The starting design is a 66-residue minibinder that lays two helices against a glutathione transferase from rice (Oryza). Every structure here is computed, and every verdict on binding comes from a prediction of interface quality, not a measurement.

Target: MAPVKVFGPAMSTNVARVLVCLEEVGVEYELVNIDFKAMEHKSPEHLKRNPFGQMPAFQDGDLLLFESRAVGRYILRKYKTSEANLLREGNLTEAAMVDIGIEVEIHQYYPVISSIVYECLFNPAMYGVPTNQKVVDDSLEKLKKVLEVYEARLSQNTYLAGNFLSFVDLSHFPFTFYFMATPYASLLDKYPHVKAWWDGLAARPSIKKVTAAMVLPLKA

Starting design: SMTDEEITEQQRENLRSLMEYKRKVEERARETGEDTEAARNHVRILQSFIDFLLRQLAERAAERQQ

Computed backbone of the complex, before any changes:
Amino acid sequence: MAPVKVFGPAMSTNVARVLVCLEEVGVEYELVNIDFKAMEHKSPEHLKRNPFGQMPAFQDGDLLLFESRAVGRYILRKYKTSEANLLREGNLTEAAMVDIGIEVEIHQYYPVISSIVYECLFNPAMYGVPTNQKVVDDSLEKLKKVLEVYEARLSQNTYLAGNFLSFVDLSHFPFTFYFMATPYASLLDKYPHVKAWWDGLAARPSIKKVTAAMVLPLKA
Amino acid sequence: SMTDEEITEQQRENLRSLMEYKRKVEERARETGEDTEAARNHVRILQSFIDFLLRQLAERAAERQQ
């Protein structure tokens, strides 16, 4: 059987979210680059894979999927083992906590941390535009409030959804990785349980492997 | 699947590319007289990412020595 395929650039946060799921469950995959600068993500061919012209897209035989968090759940469900049940299927309470954590990441964490990463790293590197410091400052204030909630939770649990690793933790990793490369990385030092949580994630073989390809998109 | 050595070499290549890009940004700012606050902020951010990659490489080396 041909390996599953992930379409998109290795540096993309949403591509990385899919890749870490595959690495955690030990599934072989092919990463098919999509040339963002050449607008390949908007090509007729790619639009058949992802109708919004975004990355990633994912292929498992005849099945085409998109939306990195939905793709992550598909992977973790299909390749679930007794050692790797990262959605906690079969335990209603734990699965509910995973579902809550996924929604929290989407609605509370992602909008705030992505604004900081885009303004500090991606927009200047890709387009040569200055950092909008007002957006960064406002987003940092919002991020502090989110981290206070996370700190309290992580003072009582090893991971965000409970005393078990889950997709919730994995889904946070790509933007957290890039955030640690901004001048504001030391913010996490104020939240020792969040810091310990991130250090533990960053030390995982899966995350080390995926992050090796996560670099700034540089202007030619 | 990538080995620890292959991961480290990829990070070194990333570091080299980023340092060269930063040098080009600095030179262009000097040559054009566009050494603005925005350009200086961009250079600081690129340096932050370089420092981050250096820390990652140092941590990997320390872990391998244990």

The binder's first helix runs along the target's C-terminal stretch. Its second sets Ile45, Phe49 and Phe52 against a largely nonpolar surface that includes the target's Leu121, Phe177 and Ala181. Each candidate is compared with the parent, the best design so far.

The first candidate, H42G, removes a binder histidine that rests against the target's Pro124. This is expected to reduce affinity, and no reliable pose emerges. Glycine leaves nothing to cover the proline ring, and its flexibility may also loosen the helix.

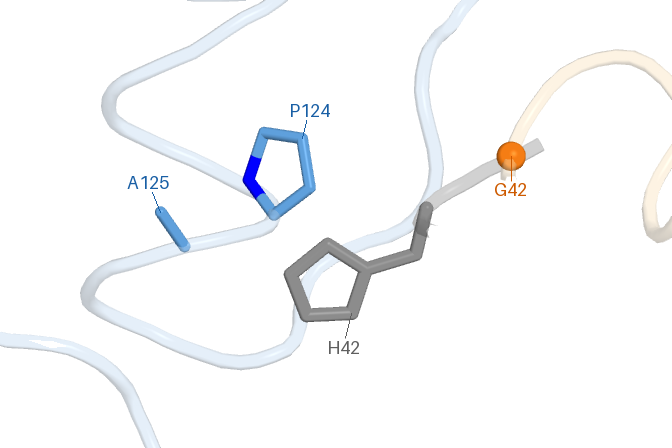
H42G beside the target's Pro124 and Ala125, with the old side chain gray, the new one orange and target residues blue, as in all close-ups. Throughout, dashed lines are the polar contacts of just the one model drawn; only those that persist from model to model count as bonds in the text.

E63K reverses the charge of a glutamate that forms a salt bridge with the target's Lys208. The candidate is less likely to bind, by the model, and its placement is uncertain. An attraction has probably become a repulsion between two lysines.

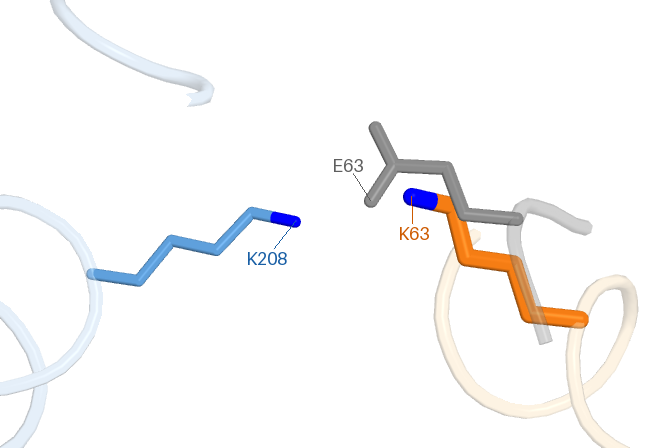
E63K with the target's Lys208.

N41H replaces an asparagine that hydrogen-bonds to the target's Thr131. Predicted affinity is about the same, so the parent stays. Histidine bonds to Thr131, including its backbone, and packs against it and Pro130. These extra contacts bring no evident benefit.

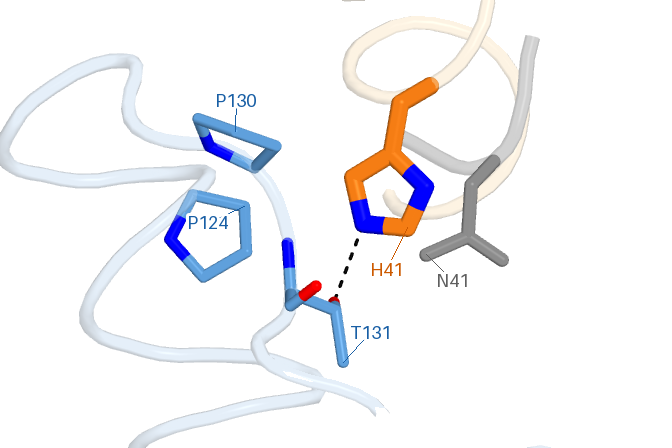
N41H with the target's Pro124, Pro130 and Thr131.

Binder Phe52 lies against the target's Phe177, Met180 and Ala181, and F52L swaps it for leucine. The substitution is expected to reduce affinity, with no dependable pose. Leucine is still hydrophobic, so the site may need the shape of a broad, flat ring.

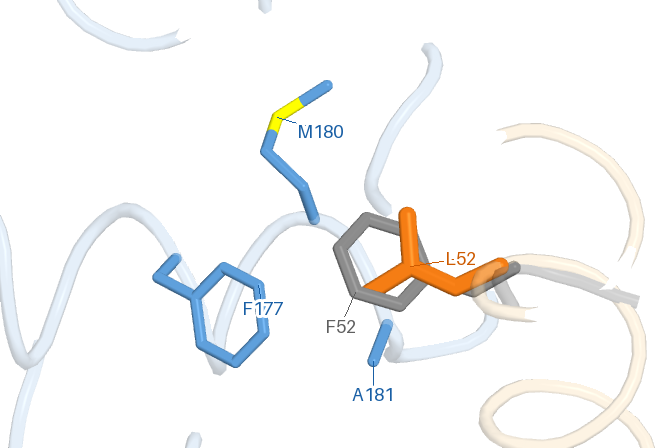
F52L laid onto the parent's pose, with the target's Phe177, Met180 and Ala181.

The next candidate combines S1N, S17R, S48A and Q56E. Binder Ser48 hydrogen-bonds to the backbone of the target's Ala181 and Thr182 and packs on Pro183, while Ser1, Ser17 and Gln56 only graze Lys209, Leu218 and Phe177, respectively. By the model, binding becomes less likely, and the pose is unresolved. Losing the Ser48 hydroxyl could matter, but simultaneous substitutions prevent assigning blame.

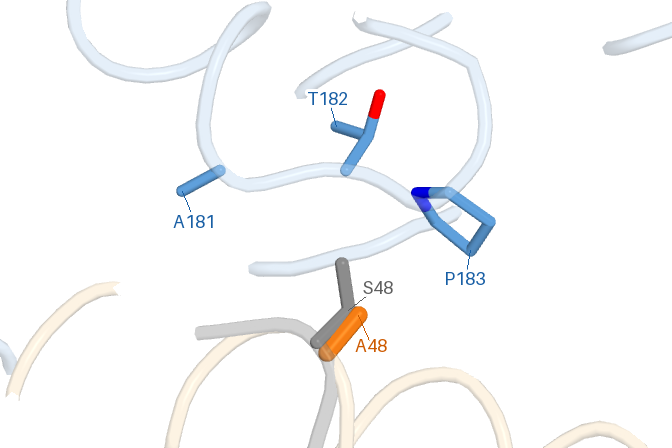
S48A with the target's Ala181, Thr182 and Pro183.

I7W, F49K, F52W and Q56F come together. Ile7 touches the target's Lys209 and Ala212, and Phe49 sits among Leu121, Tyr178, Ala181 and Leu216. Phe52 covers the patch around Phe177, which Gln56 brushes. The set is expected to reduce affinity and yields no trustworthy pose. Burying lysine among nonpolar groups is a plausible cost, though the bulkier rings may also fit poorly.

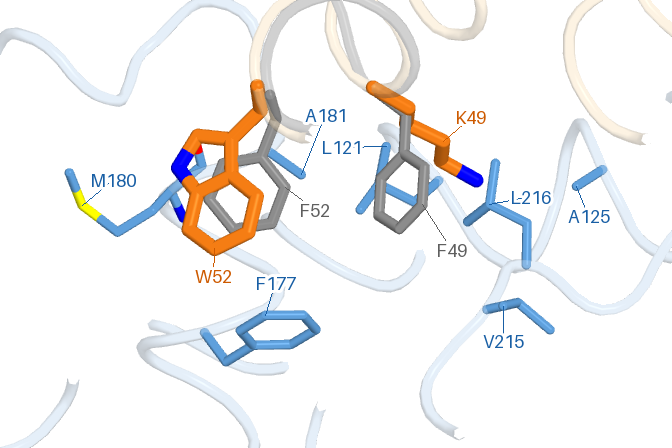
F49K and F52W laid onto the parent's pose, with target residues including Leu121, Phe177 and Leu216.

Another candidate carries Q11H, H42W, S48Q and F49M. Gln11 skims the target's Ala212, His42 meets Pro124, Ser48 bonds to the backbone at Ala181 and Thr182, and Phe49 packs around Leu121. This design is less likely to bind, by the model, and cannot be placed with confidence. Reshaping three contacts on one helix may spoil its fit.

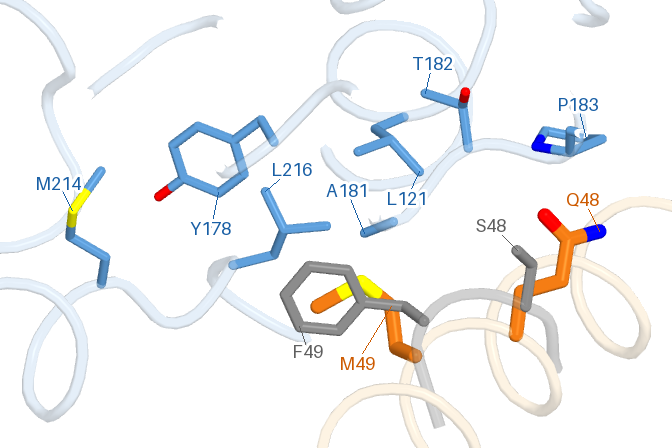
F49M and S48Q with target residues including Leu121, Ala181 and Pro183.

F52D puts aspartate in place of the ring lying on the target's Phe177, Met180 and Ala181. Lower affinity is expected, and no convincing pose appears. A short carboxylate covers little of this patch and is costly to strip of water. Like leucine, it probably cannot replace the ring's packing.

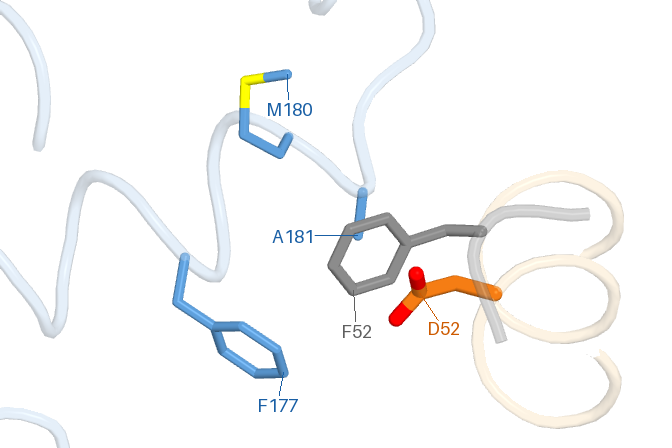
F52D with the target's Phe177, Met180 and Ala181.

S17I changes a first-helix serine that only just reaches the target's Leu218. It is expected to enhance affinity greatly, and this candidate becomes the parent. Ile17 packs against Leu218, Lys219 and Ala220, suggesting that a larger nonpolar side chain secures the target's tail.

Contacts shift elsewhere too. Binder Arg44 now meets the target's Pro183 and hydrogen-bonds to Tyr184, and Ser48 packs on Thr182, while Phe49 stops packing on Ala181.

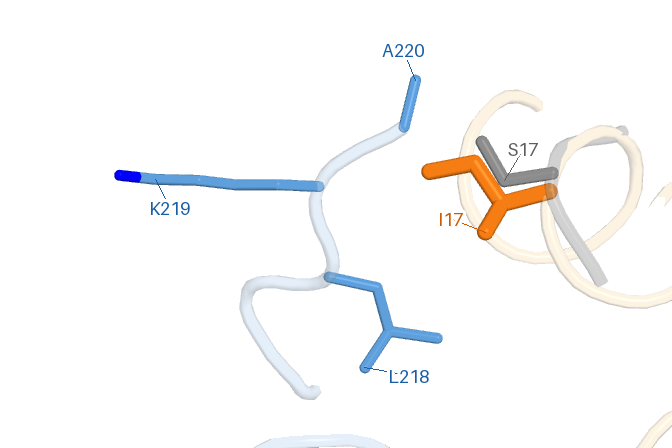
S17I with the target's Leu218, Lys219 and Ala220, the old binder laid onto the new pose.

On this parent come S48M, F49K, F52Y and R55N. Ser48 bonds to the target's backbone at Ala181 and Thr182, and Arg55 at Met180. Phe49 contacts Leu121, Ala125 and Leu216, and Phe52 retains its patch. The candidate is far less likely to bind, by the model, and has no settled pose. Losing hydrogen bonds while adding charge to the nonpolar core could explain this, though no substitution is isolated.

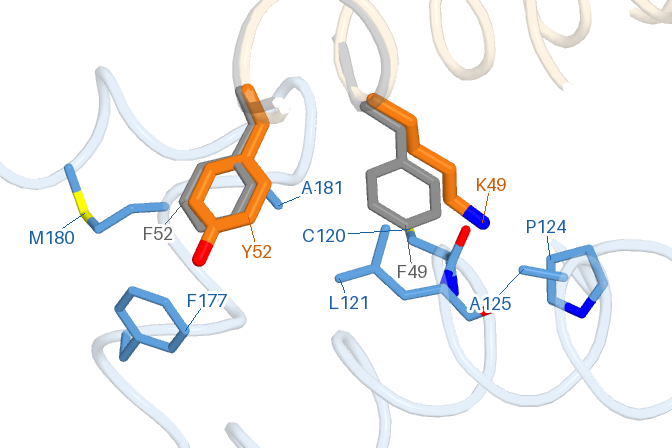
F49K and F52Y laid onto the parent's pose, with target residues including Leu121, Ala125 and Phe177.

I7L, N14I, R60T and E63M alter both helices. In the parent, Ile7 packs on the target's Ala213, Asn14 hydrogen-bonds to the backbone of Leu216 and Leu218, Arg60 bonds to that of Ala212, and Glu63 pairs with Lys208. A large reduction in affinity is expected. The binder adopts a different pose, with Ile14 against Pro124 and Gly128 and the other new residues making no lasting contact. The lost polar links may have held the helices in register.

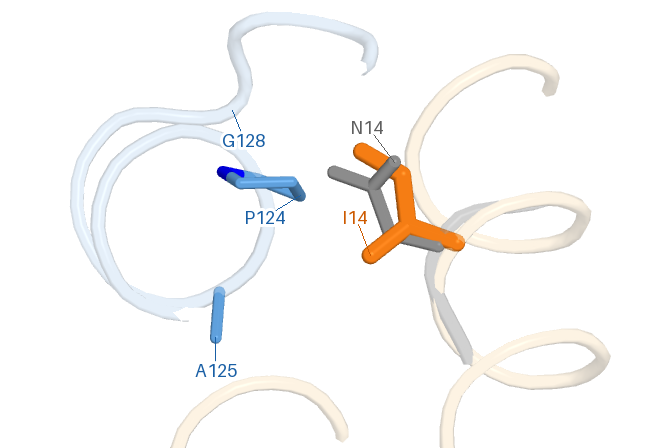
N14I with the target's Pro124, Ala125 and Gly128, the old binder laid onto the new pose.

R44A trims the arginine that lies along the target's Pro183 and bonds to Tyr184. This is expected to reduce affinity. Alanine scarcely reaches Pro183 and loses the bond, so arginine probably contributes through both its long stem and its polar tip.

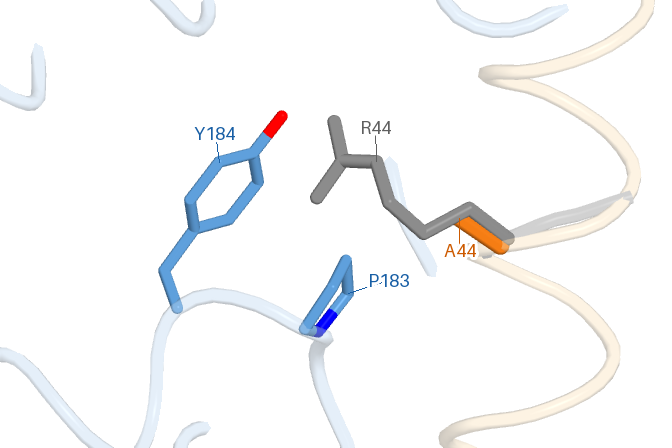
R44A with the target's Pro183 and Tyr184.

Y21K, A38Q, H42F and I45S are tried together. In this parent, Tyr21, Ala38 and His42 have no persistent target contact, while Ile45 packs on Cys120, Thr131 and Pro183. The candidate is more likely to bind, by the model, and all four substitutions carry forward.

Phe42 covers the target's Pro124, Gly128 and Pro130, and Gln38 also meets Pro130. Ser45 sits against Cys120 and Pro124 and hydrogen-bonds to Thr131, while Lys21 only brushes Pro124 and Ala125. Binder Leu18, Asn41 and Leu46 gain packing, although the bonds from Ser48 to Ala181 and Arg55 to Met180 disappear. A closer fit around the proline-bearing loop may explain the gain, but the credit belongs to the group.

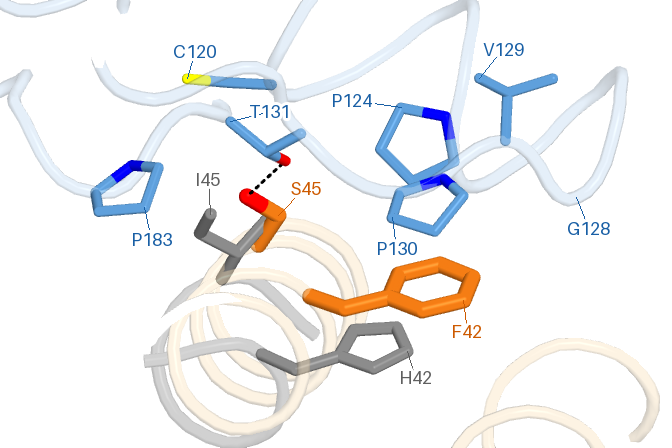
I45S and H42F with target residues including Cys120, Pro124, Pro130 and Thr131.

Next are Q11F, N41D, F49L and R60I. Gln11 rests on the target's Val215, Asn41 bonds to Gln133, Phe49 packs on Leu121, Ala125 and Leu216, and Arg60 grazes Ala212. Together they are expected to reduce affinity. Phe11 spreads over Ala212, Met214 and Val215, and Ile60 still grazes Ala212. However, Leu49 keeps only Leu121, Asp41 loses the hydrogen bond, and Phe42 slips off Gly128 and Pro130. Thinner central packing seems to outweigh gains at the edge.

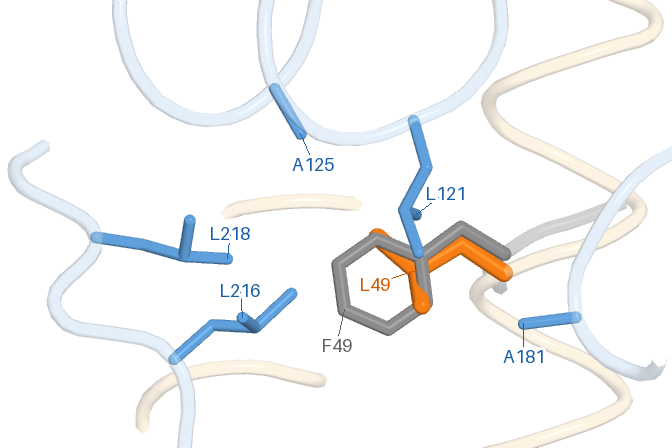
F49L with target residues including Leu121, Ala125 and Leu216.

Q11K on its own replaces the glutamine resting on the target's Val215. Expected affinity is essentially unchanged, and the parent is retained. Lysine keeps the contact, probably because either side chain offers a hydrocarbon stem while its tip stays in water.

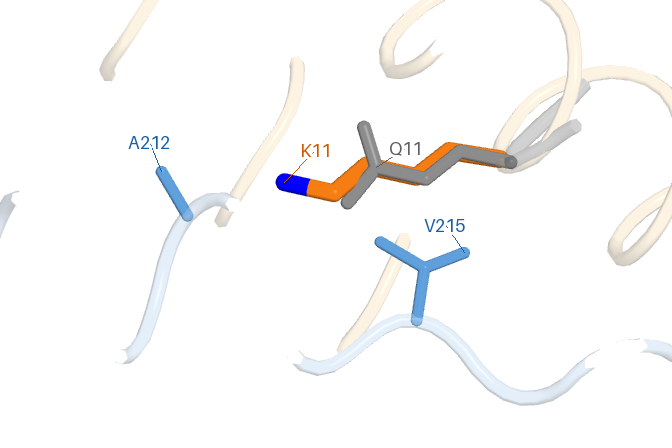
Q11K with the target's Ala212 and Val215.

The best design overall carries S17I, Y21K, A38Q, H42F and I45S. Its interface is confidently predicted, and by the model it is far more likely to bind than the starting design.

Final design: SMTDEEITEQQRENLRILMEKKRKVEERARETGEDTEQARNFVRSLQSFIDFLLRQLAERAAERQQ

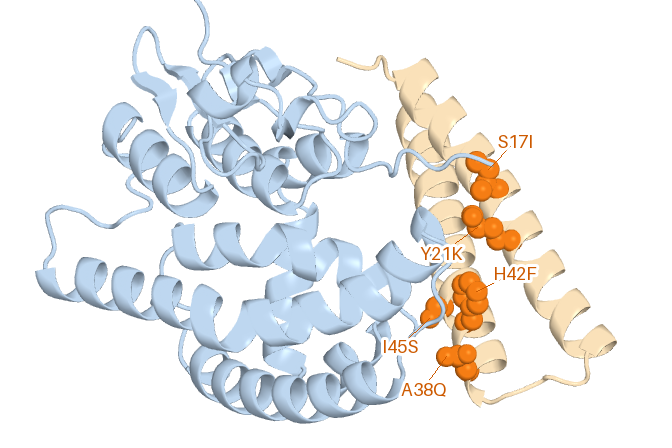
The final complex, with the target pale blue, the binder pale orange and side chains that differ from the start as orange spheres.

The predictions favor a nonpolar core, with binder Phe49 against the target's Leu121, Ala125 and Leu216, and Phe52 against Phe177, Met180 and Ala181. They favor a branched hydrophobic residue at binder position 17 for the target's tail, and a long hydrogen-bonding one at 44 for Pro183 and Tyr184. Around the target's Pro124 and Pro130, they prefer Phe42, Gln38 and a small, polar Ser45, on evidence that applies to the set.

Binder position 11 tolerates lysine, and position 41 tolerates histidine in the starting design. Asn14 and Ser48 look worth keeping, though neither is tested alone. The predictions argue against glycine at 42, a positive charge at 63 facing the target's Lys208, and smaller or charged replacements for the two core phenylalanines, most directly at 52.